# A nanobody at the loops of a histidine kinase

The nanobody covers a patch of loops and adjoining helix residues on a histidine kinase from Hyphomicrobiales. Tyrosine, leucine, isoleucine and proline offer a nonpolar surface there, with charged residues nearby.

Target sequence, possibly a single domain of the kinase: MHETHGHVKATEGSAAFGTPRMPTRPMTWSMTAKAKPHKPSEFESVLLAIAGHDLRQPLQVIQNVHDILCRGLRTASELRLLQYGQSAVERLRDQLDELLAALRLCESGKRVKLTSVRVEPLLQQATYANKVAALTKGVSVRTVPTCATIESDALLLGTVLRNLVSNAIKYTLPGGRVLVGCRHTDQRIRIDVYDTGIGITGDQIPRMFEAFTRFDPARCDGLGIGLFIVRQAIGILGHRIDVASTPCRGSRFSILANQAERSE

Starting binder sequence: EVQLVESGGGLVQPGGSLRLSCAASDYTFSDYVVGWYRQAPGKGREFVAAIHPSGGTAYADSVKGRFTISRDNSKNTVYLQMNSLRAEDTAVYYCAAMNPRDPYKVYWGQGTQVTVSS

The two are predicted to dock like this:
Amino acid sequence: MHETHGHVKATEGSAAFGTPRMPTRPMTWSMTAKAKPHKPSEFESVLLAIAGHDLRQPLQVIQNVHDILCRGLRTASELRLLQYGQSAVERLRDQLDELLAALRLCESGKRVKLTSVRVEPLLQQATYANKVAALTKGVSVRTVPTCATIESDALLLGTVLRNLVSNAIKYTLPGGRVLVGCRHTDQRIRIDVYDTGIGITGDQIPRMFEAFTRFDPARCDGLGIGLFIVRQAIGILGHRIDVASTPCRGSRFSILANQAERSE
Amino acid sequence: EVQLVESGGGLVQPGGSLRLSCAASDYTFSDYVVGWYRQAPGKGREFVAAIHPSGGTAYADSVKGRFTISRDNSKNTVYLQMNSLRAEDTAVYYCAAMNPRDPYKVYWGQGTQVTVSS
Repeated sequence: MHETHGHVKATEGSAAFGTPRMPTRPMTWSMTAKAKPHKPSEFESVLLAIAGHDLRQPLQVIQNVHDILCRGLRTASELRLLQYGQSAVERLRDQLDELLAALRLCESGKRVKLTSVRVEPLLQQATYANKVAALTKGVSVRTVPTCATIESDALLLGTVLRNLVSNAIKYTLPGGRVLVGCRHTDQRIRIDVYDTGIGITGDQIPRMFEAFTRFDPARCDGLGIGLFIVRQAIGILGHRIDVASTPCRGSRFSILANQAERSE
Repeated sequence: EVQLVESGGGLVQPGGSLRLSCAASDYTFSDYVVGWYRQAPGKGREFVAAIHPSGGTAYADSVKGRFTISRDNSKNTVYLQMNSLRAEDTAVYYCAAMNPRDPYKVYWGQGTQVTVSS
């Protein structure tokens, strides 16, 4: 609900799931656990891991130098320039970490033993990990409390959720909203990440996941690595991901997993 | 760097019409998602309408059927046609643009005043 008068705020829970009816049918797309993309050779994987380590060290040096320079006597103009540089370095570090995480997922090939995982801590952790980005962009992020448990892996699912929330914030204009919650459906739990962002056209949805598989940097720089990580992790977990989106109205990314017996 | 300039605001009677324009300095503007936002006195900025490079559009419920967003890529301009204006539409209207290839940068215009009063 948006205000019909000038000040009523929806309560946390109800406003959070008030997805508007879309005037056109949202484009939907689903991906279940399928054969993984081509794995790099062991040599290529080792080379990339070494390159990743070697790139982290100079990034850390640049970050330390920026920190020192910010502590000195600076004009407001100089501080703004330093802050722009720091933001660029942080983005590069984050992209490198995502690339290295993607590489480790491609190398793994291991089967993950699913255990009973509480959903609530994972939602809170994914939201917290993205709190600074959300505040900086002026995007509100809320989680809906849940007692749900699912058969999953906490580490991999946490990675999926962090990347989905990060994308939701990235593609939502200032003043927009992101909602994270879950629903019960027939012995399954659907974890949703909703945003009021720019949305995705129906023909782009499959290409976004395929671009990760093709490693196309021209198309992947804004979305590619995070959704590649999501695809790989969902494949390992055996979960399903659904996407519903309408251009200019926003997107919903949903993970479907089997409900588990409540763990201790 | 993209500069956005809104124009077309003004004073209009209830039931009247205005057309707002958002002109851009960047010739790649056709690749941008462009939105209109408005801020009434004492209120937060709210979404009004948006248009995607694919042509997809979205509207706030409060303006559906009255407002139409469109774009003319040959003029690097996005329009908001506002019909059947009401007193509650009084606000400063802002144009915002984002290139999906660089979503960290959102560009804002300086705003144009729309006043609906008898």

Residues are numbered sequentially along each chain, not by an antibody scheme. All structures and outcomes here are computational predictions of the interface, not measurements.

At the start, binder CDR3 lies against target K170, Y171, L173 and I198, while CDR2 meets target P247 and C248. Each design modifies the working design, meaning the best so far.

## The CDR2 and CDR3 contact patches

What does T57M/Y104G do to the starting binder?

Result: Predicted affinity increases, and this becomes the working design. In CDR2, methionine only grazes target C248, as threonine did. In CDR3, glycine gives up the tyrosine's packing against target R91 and K170. These contacts do not explain the gain.

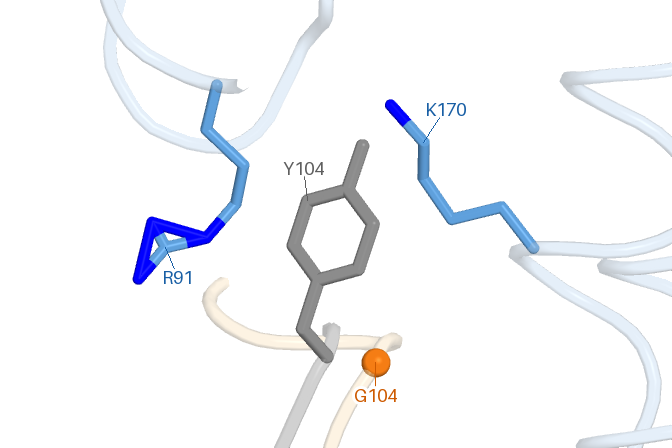
Y104G beside target R91 and K170, with the old side chain gray, the new orange and target residues blue. Each close-up shows one of several predicted models, with close polar atoms joined by dashes; the text goes by what most predictions agree on, which may be fewer bonds.

How does G56A/Y59Q/P100D compare?

Result: Predicted affinity decreases, so the working design stands. Binder A56 rests against target P247, and position 59 still has no lasting contact. Aspartate loosens the proline's contact with target I198, while binder D102 comes near target D221. Poorer nonpolar packing and repulsion between acids may both contribute.

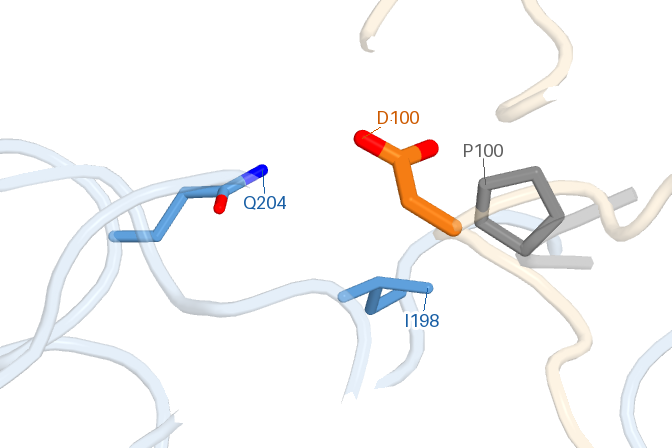
P100D with target I198 and Q204.

What follows from M98L/P100Y in CDR3?

Result: Predicted affinity decreases sharply, and the pair is set aside. Beforehand, binder M98 lies against target Y171, L173 and I198, with binder P100 also on I198. The variant cannot be placed reliably, so contacts cannot explain the loss.

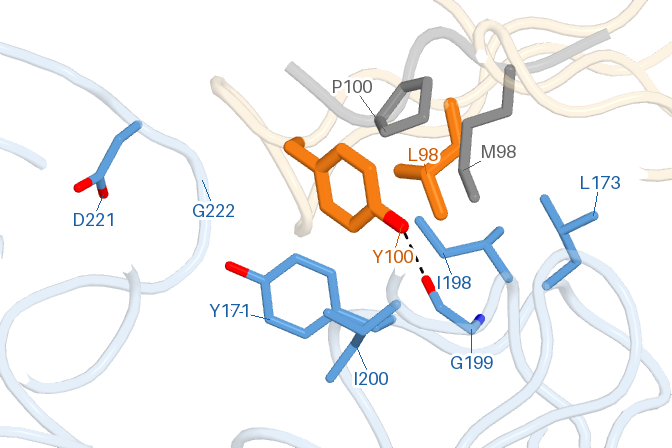
M98L/P100Y among target Y171, L173, I198 and G199.

How does the binder respond to A50G/I51F/P103Y?

Result: A large decrease in predicted affinity rules out this design. Binder A50 had rested on target C248, which I51 brushed. Binder P103 had contacted target K170 and Y171, its backbone hydrogen-bonding to target K137. With no dependable new pose, the cause remains open.

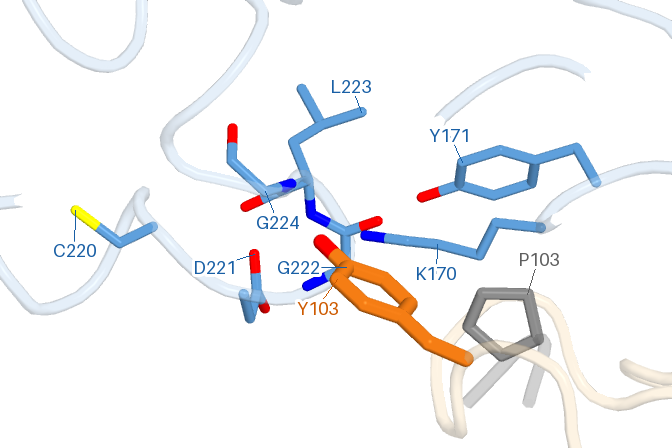
P103Y laid onto the earlier design's pose, near target K170, Y171 and D221.

What is the effect of G56K/A58V in CDR2?

Result: Predicted affinity decreases steeply, and neither substitution is kept. Both enlarge small residues: binder G56 skims target P247 and C248, and A58 sits against target C248 and R249. Crowding is conceivable, but the new pose is too uncertain to show it.

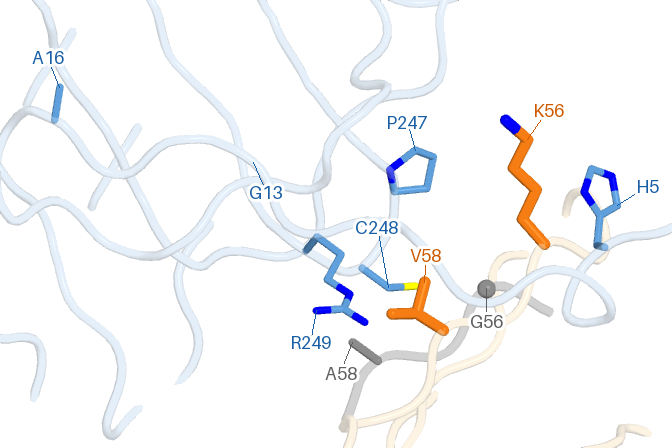
G56K/A58V near target P247, C248 and R249.

What happens with A58K/P100Y?

Result: Predicted affinity increases greatly, giving a new working design with a shifted pose. Binder K58 trades alanine's packing on target C248 and R249 for a hydrogen bond to the backbone of target T196. Where proline met target I198, Y100 lies against target Q204 and bonds to it through its own backbone. Binder D102 also gains contact with target F215. Longer side chains may reach new partners, although neither substitution can take sole credit.

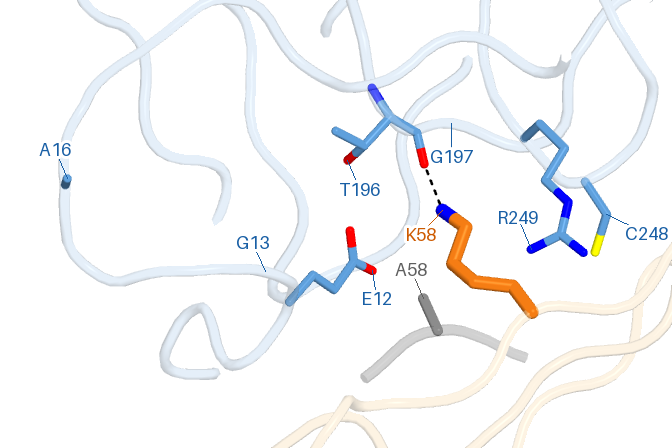
A58K with target T196, C248 and R249.

Where does M98L/N99S/P103G take CDR3?

Result: Predicted affinity increases, and all three substitutions enter the working design. Binder L98 retains methionine's partners and adds target T172. S99 brushes target Y171 and I198, where asparagine had no stable contact, while G103 loosens proline's hold on target K170 and Y171.

The pose shifts again. Binder Y100 loses its bond to target Q204, settles against Y171 and I198, and hydrogen-bonds to the backbone of target G199. Binder D102 leaves target F215. The binder now carries the L98 and Y100 pair that fared poorly earlier, which suggests that its value depends on the surrounding residues.

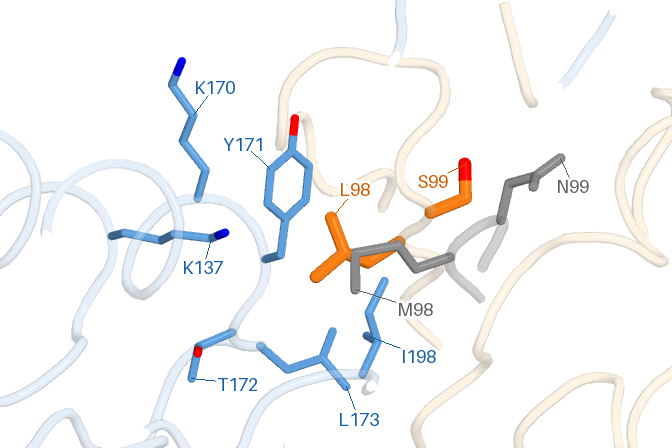
M98L/N99S beside target Y171, T172, L173 and I198.

## The CDR2 edge and the nonpolar patch

What does G55L/M57T change?

Result: Predicted affinity decreases markedly, leaving the working design in place. Neither residue at binder position 55 makes steady contact. The bond from the binder M57 backbone to target R249 disappears, and threonine only grazes target C248 and R249. Replacing the flexible glycine may alter the loop's shape.

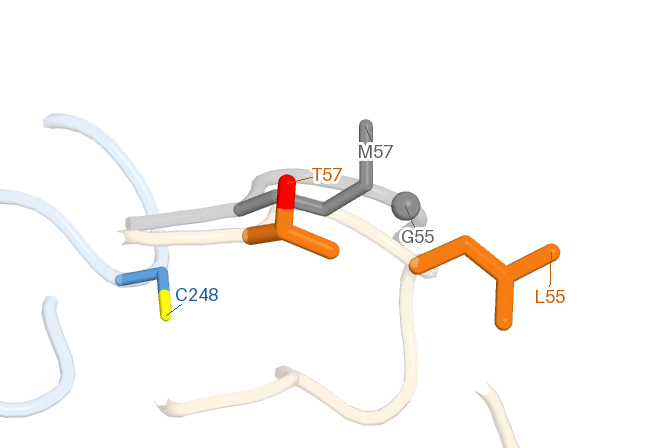
G55L/M57T with target C248.

How does S54L/L98I fare?

Result: The decrease in predicted affinity is large, and the design is dropped. Binder position 54 exchanges a light touch on target P247 for packing on T201. However, I98 lacks leucine's contact with target T172, and binder M57 loses its bond to target R249. Isoleucine branches closer to the backbone and may fit less well, though S54L could also be responsible.

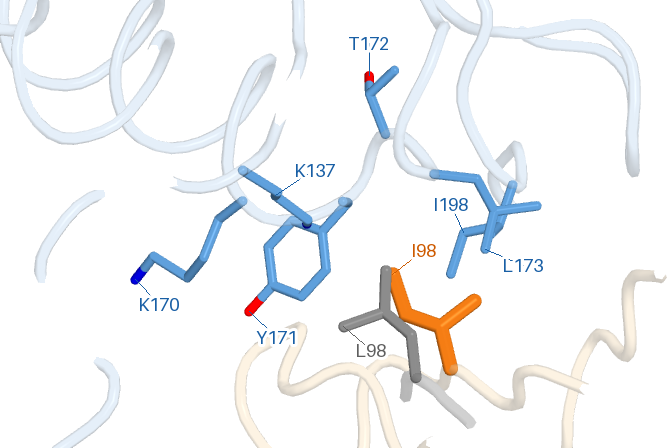
L98I against target Y171, T172, L173 and I198.

## Around the target's I198 loop and R249

What comes of I51W/Y100F/D102I?

Result: Predicted affinity decreases sharply, so none is carried forward. In the working design, Y100 nestles among target Y171, I198, G199, I200 and L223, while binder I51 and D102 merely brush target C248 and D221, respectively. Phenylalanine lacks the hydroxyl that presumably bonds to target G199, but three substitutions and an unreliable pose prevent assigning blame.

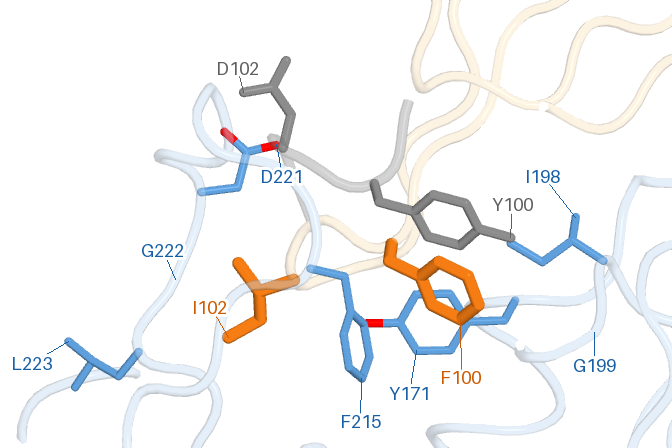
Y100F/D102I near target Y171, I198, G199 and D221.

What does M57T/D102S do?

Result: Predicted affinity is essentially unchanged, and the working design stays. Binder T57 keeps the backbone bond to target R249, which needs no particular side chain. S102 loses a faint contact with target D221, and binder K58 regains its bond to target T196. Tolerance of threonine here points toward G55L as the likelier cause of the loss with G55L/M57T.

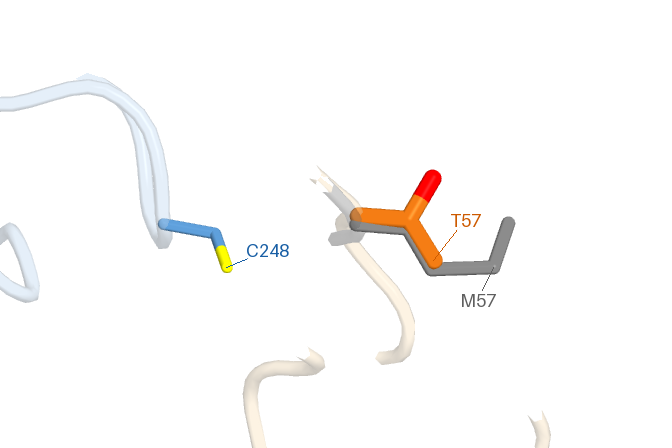
M57T beside target C248.

And how does M57T/Y100P compare?

Result: Predicted affinity decreases greatly, and the pair is rejected. Proline only skims target Y171 and D221, giving up tyrosine's broad packing and its bond to target G199. Binder T57 loses the bond to target R249, and L98 leaves target T172. A new bond from binder H52 to the backbone of target I198 apparently cannot compensate.

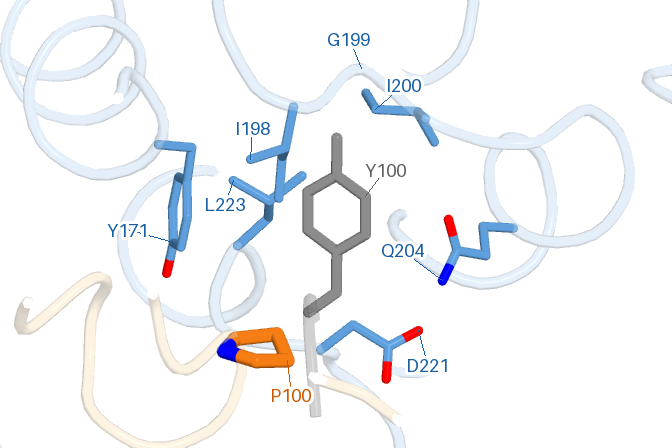
Y100P among target Y171, I198, G199 and D221.

What is the outcome of Y100V/G104D?

Result: There is a steep decrease in predicted affinity, so neither is retained. Of tyrosine's partners, valine keeps only target I198. D104 rests on target K170 but loses glycine's backbone bond to target K137, and binder L98 leaves target T172. Although binder H52 and K58 gain bonds to the target backbone, valine is probably too short to replace the ring. The aspartate may add to the loss.

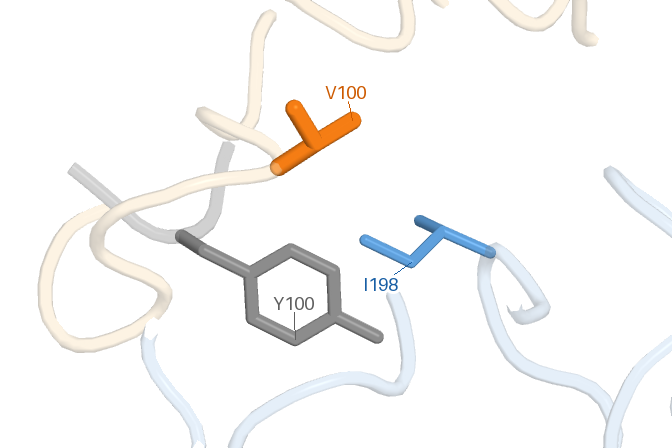
Y100V at target I198, with the old binder laid onto the new pose.

How does S54Y/K58M affect the interface?

Result: Predicted affinity decreases substantially, and the working design holds. Binder S54 had lightly touched target P247, as K58 had target T196 and C248. Methionine cannot donate the hydrogen bond that lysine makes in some designs, but without a trustworthy pose this explanation is tentative.

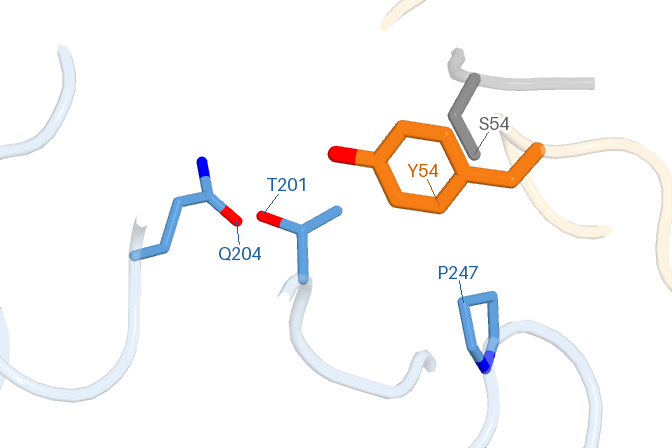
S54Y near target T201, Q204 and P247.

What happens with M57E/R101D?

Result: Predicted affinity decreases by a wide margin, and both are discarded. E57 loses the backbone bond to target R249, while binder position 101 swaps a glancing contact with target D221 for one with R214. Binder L98 and Y100 lose target T172 and L223, respectively, despite new contacts from binder H52 and K58. The added negative charge may unsettle both loops.

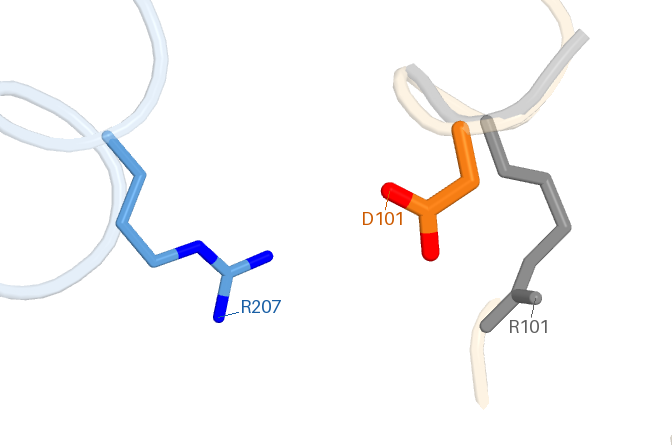
R101D near target R207, with the old binder laid onto the new pose.

## The whole interface

The best design overall carries T57M/A58K/M98L/N99S/P100Y/P103G/Y104G. Its predicted affinity is far higher than the starting binder's, and its interface is modelled with moderate confidence.

Final binder sequence: EVQLVESGGGLVQPGGSLRLSCAASDYTFSDYVVGWYRQAPGKGREFVAAIHPSGGMKYADSVKGRFTISRDNSKNTVYLQMNSLRAEDTAVYYCAALSYRDGGKVYWGQGTQVTVSS

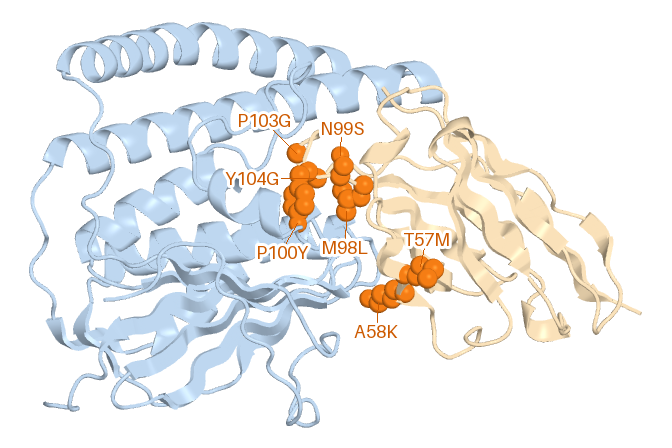
The final complex, with the target pale blue, the binder pale orange and side chains that differ from the start as orange spheres.

The predictions favor leucine at binder position 98, spanning target Y171, T172, L173 and I198, and tyrosine at 100, combining ring packing with a hydrogen bond to target G199. This pair is favored alongside binder K58, S99 and G103, but fares poorly without them. Supporting contacts come from binder V33 on target I198, binder H52 on target P247 and C248, and binder Y37, V106 and W108 on target P174.

The favored pose also has backbone hydrogen bonds from binder position 57 to target R249, possible with methionine or threonine, and from binder G104 to target K137. Because substitutions come in groups, the cautions are tentative: the predictions disfavor replacing Y100 or putting isoleucine at 98, adding bulk at 51 and 54 to 56, and introducing acids at 57, 100, 101 or 104.